Researcher: The target is the large ribosomal subunit protein uL10 from Pseudomonadota: MNREGKAQLVAELNSALQETSVLLVVQYRGMTVAQADKLRNAIREAGGSYRVAKNTLIRRATADTSFSDVDQFLGGPVGIAWGPEPVALAKAVSETAKGVEPLKVIGGVLDGKAIDENGVKALSSLPSREELLAKLLGTMMNPVSGFVRVLNGVPTGFVRVLNGIAEKRQEEAA

The starting design is a nanobody: DVQLQESGGGLVQAGGSLRLSCAASGSLADMGVKGWWRQAPGKEREFVARITLLGGIKLADSVKGRFTISIDSAENTLALQMNRLKPEDTAVYYCFAASYGRYWGQGTQVTVSS

Co-folded model of the target and the binder:
Amino acid sequence: MNREGKAQLVAELNSALQETSVLLVVQYRGMTVAQADKLRNAIREAGGSYRVAKNTLIRRATADTSFSDVDQFLGGPVGIAWGPEPVALAKAVSETAKGVEPLKVIGGVLDGKAIDENGVKALSSLPSREELLAKLLGTMMNPVSGFVRVLNGVPTGFVRVLNGIAEKRQEEAA
Amino acid sequence: DVQLQESGGGLVQAGGSLRLSCAASGSLADMGVKGWWRQAPGKEREFVARITLLGGIKLADSVKGRFTISIDSAENTLALQMNRLKPEDTAVYYCFAASYGRYWGQGTQVTVSS
Repeated sequence: MNREGKAQLVAELNSALQETSVLLVVQYRGMTVAQADKLRNAIREAGGSYRVAKNTLIRRATADTSFSDVDQFLGGPVGIAWGPEPVALAKAVSETAKGVEPLKVIGGVLDGKAIDENGVKALSSLPSREELLAKLLGTMMNPVSGFVRVLNGVPTGFVRVLNGIAEKRQEEAA
Repeated sequence: DVQLQESGGGLVQAGGSLRLSCAASGSLADMGVKGWWRQAPGKEREFVARITLLGGIKLADSVKGRFTISIDSAENTLALQMNRLKPEDTAVYYCFAASYGRYWGQGTQVTVSS
């Protein structure tokens, strides 16, 4: 891919991410064409999109977005799925992975917060927006002991979600 | 299908303000993404602002600090408050919502004169 083609892909992906609330990362290597088509169809039905792209192009496309923390999941060849409906997309990818052995969920970013493989699986089982918000708050309120060890970033993030200062910071950061 | 209807466009002097509103036939709070895009004459449609399902807000760099996006869940409307308007903000402004489908309003003209 030449420099102009790479720049176009980065711009297209960056623009598409403006319509997006969740970005998921999967390991795709080893899938048959039929299995890849099954994944693409499931993602489409969830209102999402799917692409295989080099990690450097994904990093460039996400750097100035709410999805920059995706970088931690970009090891080796990956596919990315993104869309406006976080539960539906997570379910599409996780359910497909149950029947497609080479397909592995690595993690993703939901509304600026990184989520690992277990977080994606948990997201896929939530029935409603209210339960999604409650699950995120419950994770904050019922930590394994490591959550109680306050890092400078973690308490600030939760305070941002829970008060008006957080709303202002989210707007400015966007 | 979700129907979107914009209002509040018009002619305004540079430095002035306008408030755009978008009424929806379905719940905006439950849509995964809702926001505003705009298209100036002879240019491609460009992102302005959006709110996600979890309330995350993003604004384009060109409007940051001047525009504010909000949802009124009780009235089921999406609003764009536009302050300190510039001639470069002249465009048709489109309400947008995305869920399993993508829905666009018909657009409302905003014209900023110098």

How does it sit?

Modeller: With each chain numbered sequentially, binder Val33, Trp37, Phe47 and Phe96 gather around the target's helical Gln18 and Glu19. The CDR2 loop meets target Pro86, Leu110 and Asp111, while CDR3 lies against target Pro84 and Glu85. All structures and binding effects here are a model's presumably reasonable guesses, not measurements.

Researcher: The first round makes p.Leu54Phe and p.Ile57Leu in CDR2. Leu54 touches target Leu110, while Ile57 has no steady contact. Is predicted binding better or worse?

Modeller: Better, so this becomes the template, the design that further changes build on. Phe54 keeps target Leu110 and adds Pro86 and Phe158, probably filling a hydrophobic patch more fully. Leu57 also lacks a steady contact, though its effect isn't isolated.

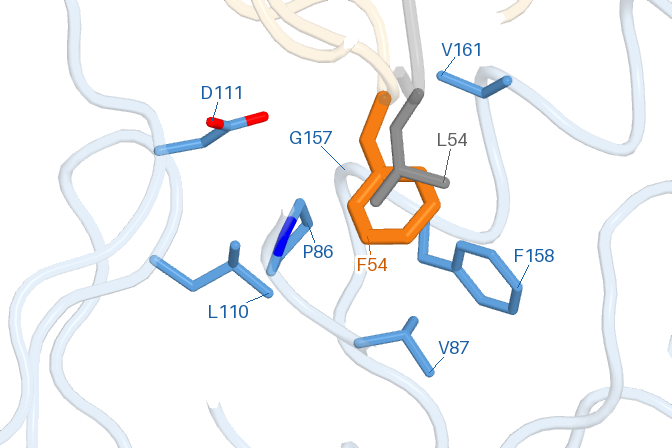
The p.Leu54Phe change, old side chain gray and new orange, with target residues including Pro86, Leu110 and Phe158 in blue. The close-ups each come from a single predicted structure, whose polar contacts are dashed; the text goes by what most predictions agree on, which may be fewer bonds.

Researcher: Binder Arg50 grazes target Gln18, Thr20 and Ser66, and Gly56 grazes target Asp111. With p.Arg50Ser and p.Gly56Thr, does the design hold on as well?

Modeller: No, it is predicted to hold less well. Thr56 hydrogen-bonds to target Asp111, but Ser50 only brushes Gln18. Losing arginine's reach or glycine's flexibility may outweigh the new bond.

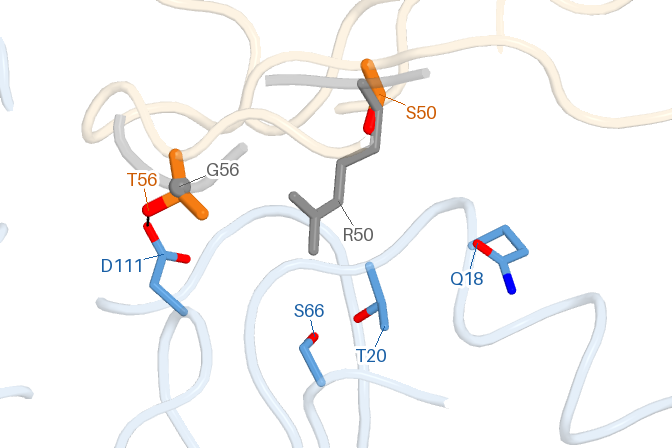
The p.Arg50Ser and p.Gly56Thr changes beside target Gln18, Thr20, Ser66 and Asp111.

Researcher: Would p.Phe54Gly, removing the ring against target Pro86, Leu110 and Phe158, be preferred?

Modeller: No, the template is predicted to bind far better. Gly54 only skims target Asp111 and Val161, and binder Leu53 loses target Pro86. The hydrophobic patch is presumably left uncovered.

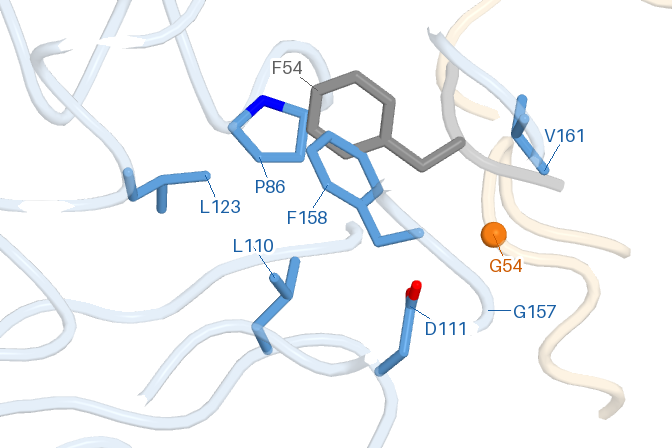
The p.Phe54Gly change near target Pro86, Leu110 and Phe158.

Researcher: Binder Leu53 rests on target Pro86, and Tyr100 in CDR3 on target Ala46, Glu85 and Ala88. What is expected of p.Leu53Tyr with p.Tyr100Lys?

Modeller: Likely improved binding, and this becomes the template. Tyr53 lies against target Pro86 and Arg129, hydrogen-bonding to the latter's backbone. Lys100 meets target Glu45, and binder Phe54 gains target Leu123, though Ser99 loses its bond to target Glu85. Tyrosine's added bond or lysine's charge near an acid could each help.

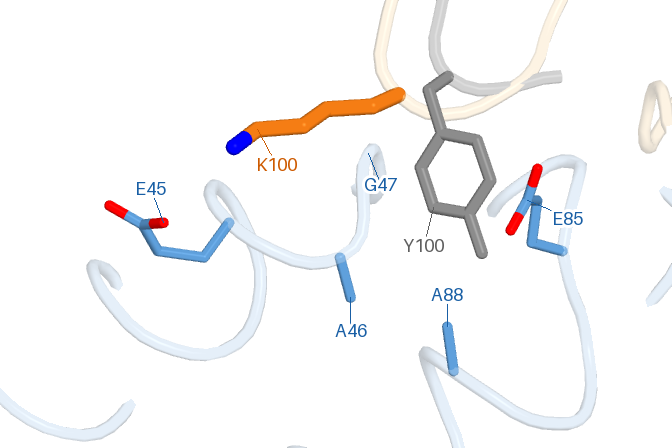
The p.Tyr100Lys change beside target Glu45, Ala46 and Glu85.

Researcher: Do p.Tyr53Leu and p.Phe54Leu, replacing the rings on target Arg129 and the hydrophobic patch, leave the design binding better or worse than the template?

Modeller: Worse, by prediction, and the pose shifts. Leu53 still touches target Pro86 and Arg129 but makes no hydrogen bond, and Leu54 keeps only target Leu110. The smaller side chains seem to anchor the loop less well.

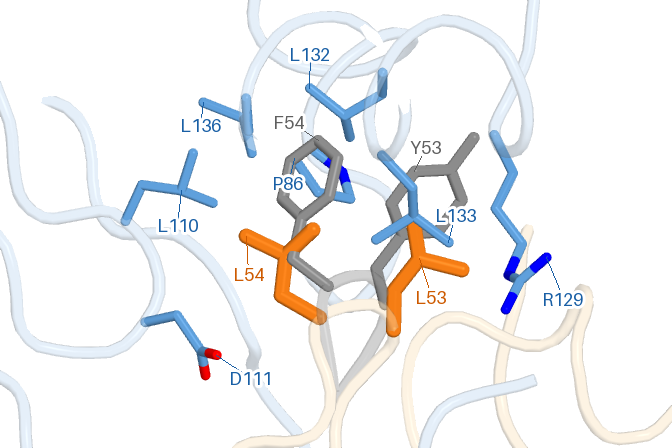
The p.Tyr53Leu and p.Phe54Leu changes near target Pro86, Leu110 and Arg129.

Researcher: Lys58 in CDR2 now only brushes target Gln18 and Asp64. Does the p.Lys58Phe variant hold on as well?

Modeller: Yes, even better in the prediction, making it the template. Phe58 lies against target Ser66 and Asp111. Binder Gly32 and Arg50 gain hydrogen bonds to target Ser21 and Gln18 respectively, while binder Arg102 loses its salt bridge to target Glu19. A rigid ring probably seats here better than a flexible lysine.

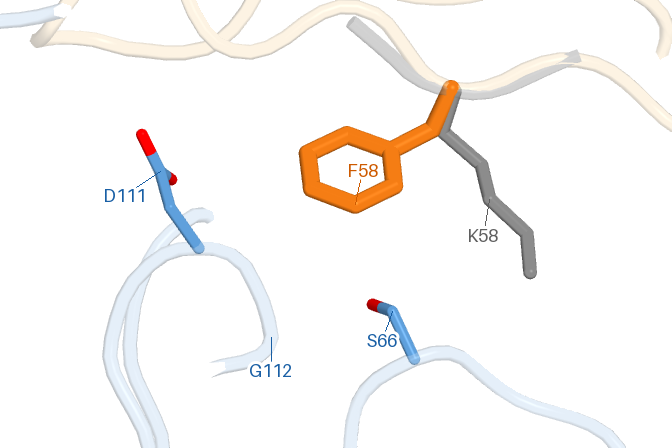
The p.Lys58Phe change beside target Ser66, Asp111 and Gly112, with the old binder laid onto the new pose.

Researcher: Binder Phe54 covers target Pro86, Leu110, Leu123 and Phe158, while Gly56 skims target Asp111. Would p.Phe54Leu with p.Gly56Ser be preferred?

Modeller: No, modelled binding favors the template. Ser56 hydrogen-bonds to target Asp111, but Leu54 retains only Leu110 of that patch. The polar gain may not repay the lost packing.

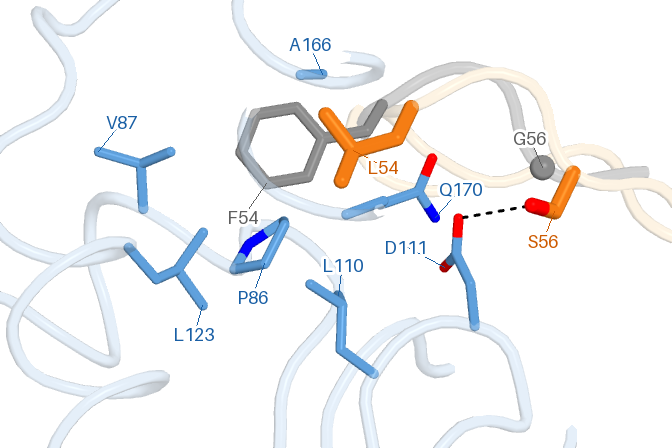
The p.Phe54Leu and p.Gly56Ser changes near target Pro86, Leu110 and Asp111.

Researcher: In CDR2, Thr52 touches target Ser21 and hydrogen-bonds to Asp111, while Gly55 grazes target Asp111 and Val161. What is expected of p.Thr52Lys with p.Gly55Thr?

Modeller: Likely severely impaired binding. Both new residues touch target Asp111, but that hydrogen bond disappears, as do those from the binder's Gly32 and Tyr53 backbones to target Ser21. Either larger side chain might crowd the loop.

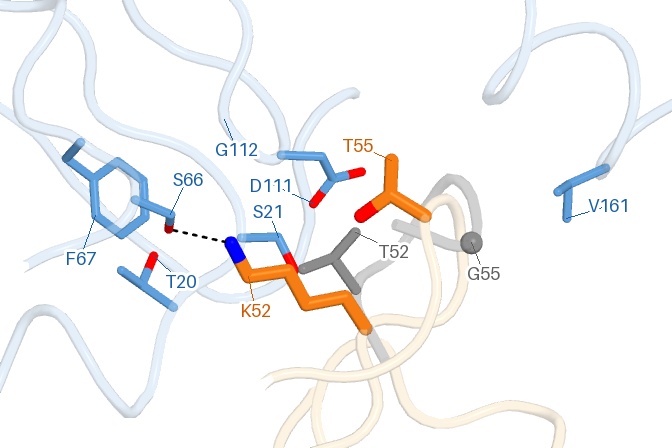
The p.Thr52Lys and p.Gly55Thr changes beside target Ser21, Asp111 and Val161.

Researcher: Asp30 in CDR1 forms a salt bridge with target Arg129, and Ser99 in CDR3 touches target Glu85. Is binding better or worse with p.Asp30Glu and p.Ser99Thr?

Modeller: Neither; predicted binding is about equal, so the template stays. Glu30 loses the bridge and sits near the like-charged target Glu130, while Thr99 hydrogen-bonds to target Glu85. The effects may cancel, or both may be small.

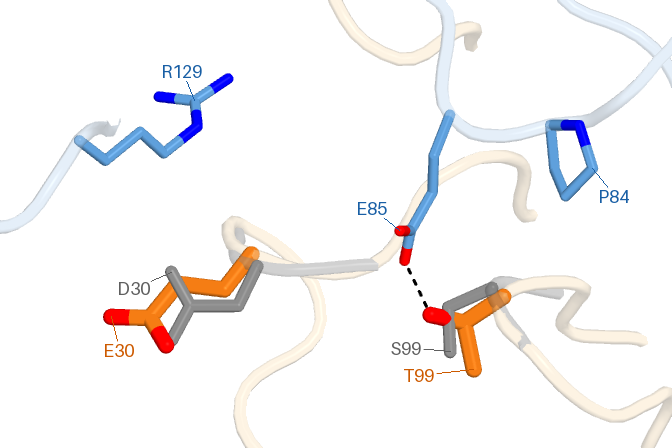
The p.Asp30Glu and p.Ser99Thr changes near target Pro84, Glu85 and Arg129.

Researcher: Binder Phe58 rests on target Ser66 and Asp111, and Ser99 on target Glu85. Does the hold survive p.Phe58Leu with p.Ser99Arg?

Modeller: It is predicted to weaken. Arg99 forms a salt bridge with target Glu85, but Leu58 has no steady contact, and binder Arg50 loses packing and a bond at target Gln18. Losing the ring plausibly costs more than the bridge returns.

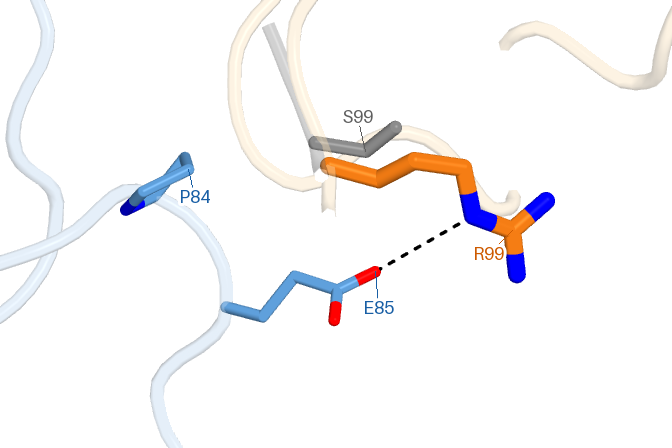
The p.Ser99Arg change beside target Pro84 and Glu85.

Researcher: Would p.Asp30Thr alone, replacing the acid paired with target Arg129, be preferred?

Modeller: No, neither is predicted to bind better, and the template stays. Thr30 only grazes target Glu85 and Arg129, suggesting that the salt bridge contributes little.

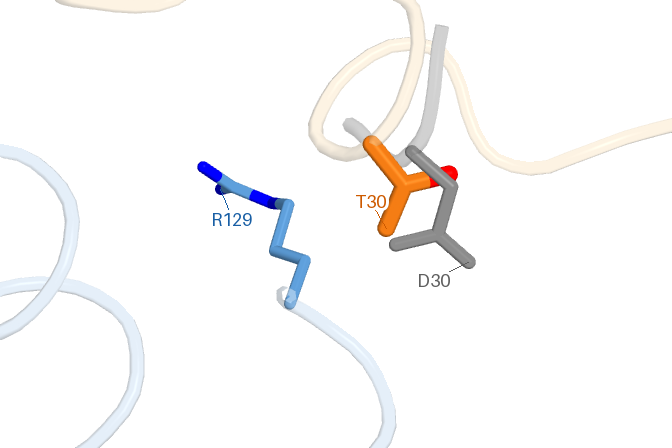
The p.Asp30Thr change beside target Arg129.

Researcher: Val33 in CDR1 sits against target Glu19, Thr20 and Pro84, and binder Phe54 on the hydrophobic patch. What is expected of p.Val33Ser with p.Phe54Trp?

Modeller: Likely much weaker binding. Ser33 trades its packing for a hydrogen bond to the backbone of target Glu19. Trp54 keeps target Pro86 and Leu110 but exchanges Leu123 and Phe158 for Leu126. Serine may be too polar or tryptophan too bulky; this round cannot separate them.

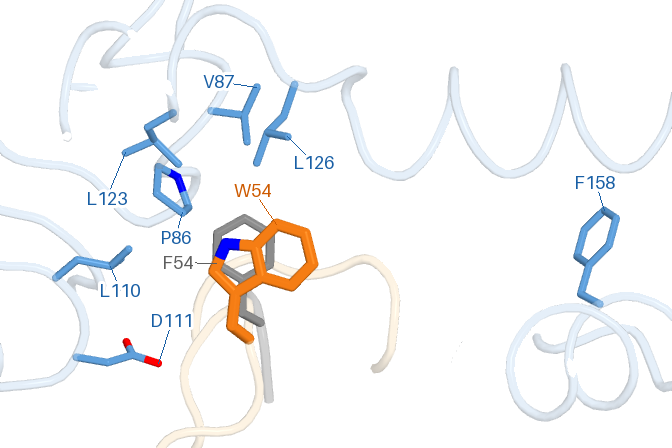
The p.Phe54Trp change near target Pro86, Leu110 and Leu126.

Researcher: On its own, p.Phe54Gln replaces the ring on that same patch. Tell me whether the design then grips the target more or less firmly than the template does.

Modeller: Less firmly, as modelled. Gln54 hydrogen-bonds to target Asp111 and touches Gly157 and Phe158, but leaves Pro86, Leu110 and Leu123. A polar amide probably suits those nonpolar residues poorly.

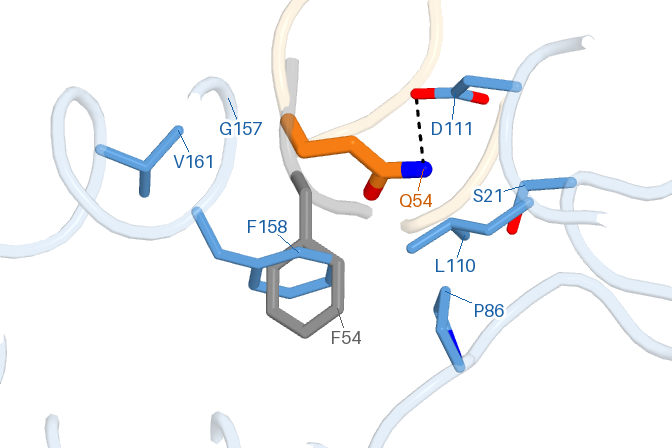
The p.Phe54Gln change beside target Asp111, Gly157 and Phe158.

Researcher: With p.Phe54Ile, the residue facing the patch stays hydrophobic. Does it hold on as well?

Modeller: No, the predicted hold is weaker. Ile54 reaches only target Leu110 and Asp111, and the binder's backbone bonds to target Ser21 are lost. Hydrophobicity apparently isn't enough without phenylalanine's reach and shape.

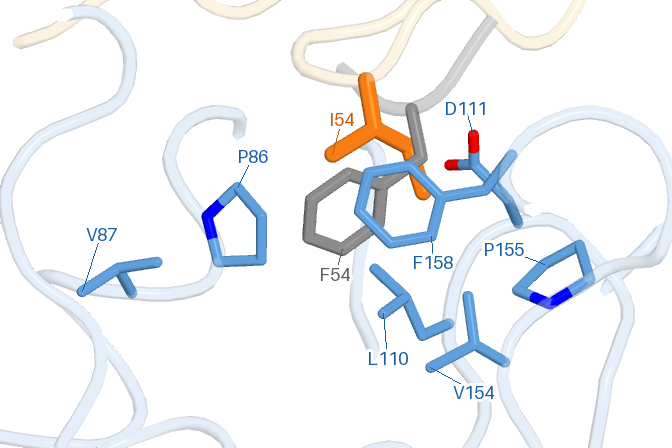
The p.Phe54Ile change near target Pro86, Leu110 and Asp111.

Researcher: Would p.Val33Tyr with p.Phe54Leu be preferred, replacing the valine on target Glu19, Thr20 and Pro84 and the ring on the patch?

Modeller: No, computed binding strongly favors the template. Tyr33 touches target Gln18, Glu19 and Thr20, bonding to Gln18's backbone, but misses Pro84. Leu54 keeps only target Leu110. Binder Arg50 also loses contacts with target Gln18, so tyrosine's bulk may compound the loss of the ring.

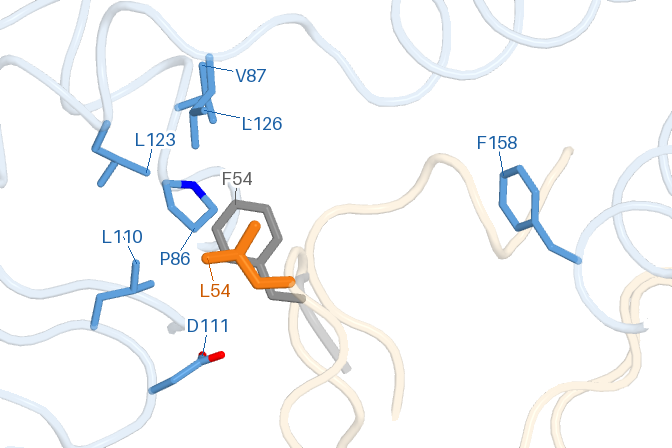
The p.Phe54Leu change near target Leu110, Leu123 and Phe158.

Researcher: What is expected of p.Asp30Tyr with p.Phe54Leu, replacing the partners of target Arg129 and the patch?

Modeller: Likely impaired binding. Tyr30 touches target Leu133 and bonds through its own backbone to target Arg129, while Leu54 again keeps only target Leu110. Since position 30 tolerates other changes, leucine is the likelier cause.

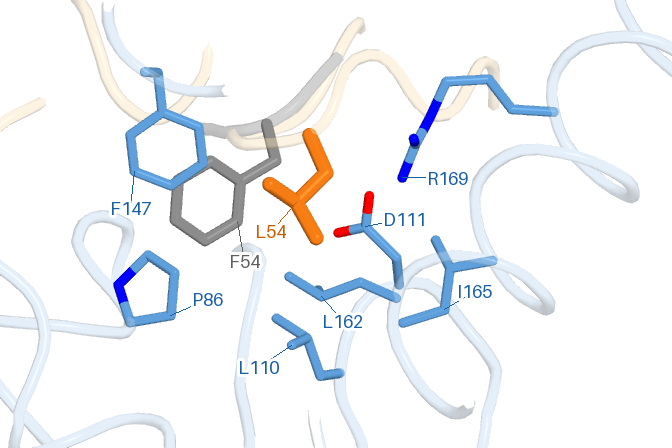
The p.Phe54Leu change beside target Pro86, Leu110 and Asp111.

Researcher: Binder Phe58 lies on target Ser66 and Asp111, and Phe96 in CDR3 on target Glu19. Is binding better or worse with p.Phe58Leu and p.Phe96Asn?

Modeller: Worse, in the prediction. Leu58 touches target Gln18 instead, and Asn96 scarcely reaches target Glu19. Binder Val33 and Trp37 lose target Thr20 and Gln18 respectively. Removing either ring could loosen the packing around this helix.

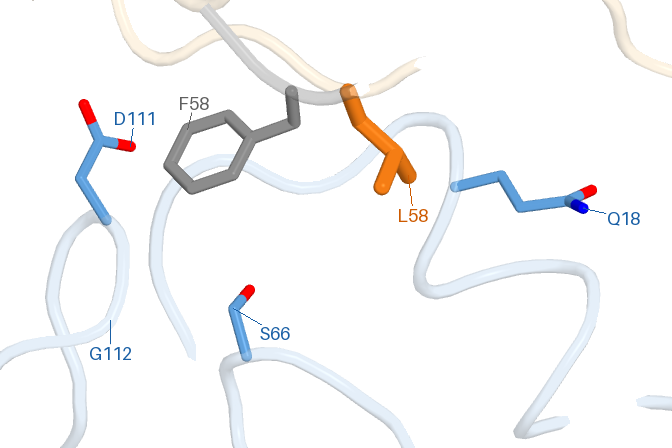
The p.Phe58Leu change near target Gln18, Ser66 and Asp111.

Researcher: Which design comes out best overall?

Modeller: The template from round six, carrying p.Leu53Tyr, p.Leu54Phe, p.Ile57Leu, p.Lys58Phe and p.Tyr100Lys. It is predicted to bind far better than the start, with a confidently modelled interface.

Its sequence is: DVQLQESGGGLVQAGGSLRLSCAASGSLADMGVKGWWRQAPGKEREFVARITYFGGLFLADSVKGRFTISIDSAENTLALQMNRLKPEDTAVYYCFAASKGRYWGQGTQVTVSS

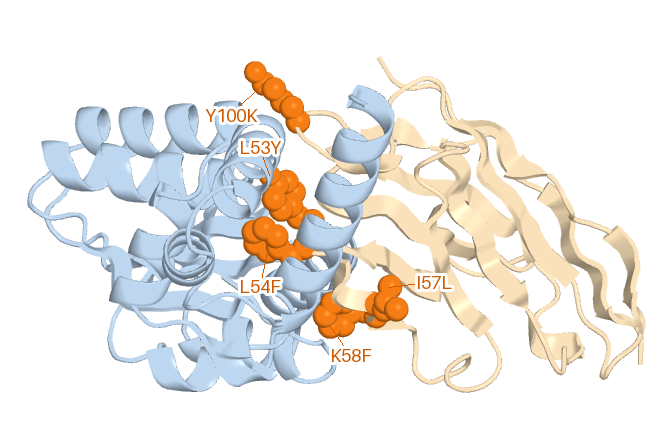
The whole final complex, target pale blue and binder pale orange, with side chains that differ from the start as orange spheres.

Researcher: What does this target want from a binder?

Modeller: The predictions favor an aromatic CDR2. The clearest cases are Phe54, spanning target Pro86, Leu110, Leu123 and Phe158, and Phe58, against target Ser66 and Asp111. Binder Tyr53, on target Pro86, Val87 and Arg129, and Lys100, by target Glu45, are favored as a pair.

Paired changes also suggest keeping the binder residues that meet the target from Gln18 to Ser21: compact, nonpolar Val33, long, hydrogen-bonding Arg50, small, polar Thr52 and aromatic Phe96. The same tentative support applies to glycine at binder positions 55 and 56, whereas position 30 appears tolerant.

The predictions disfavor smaller or polar replacements for Phe54, and trading close packing for an extra hydrogen bond or salt bridge.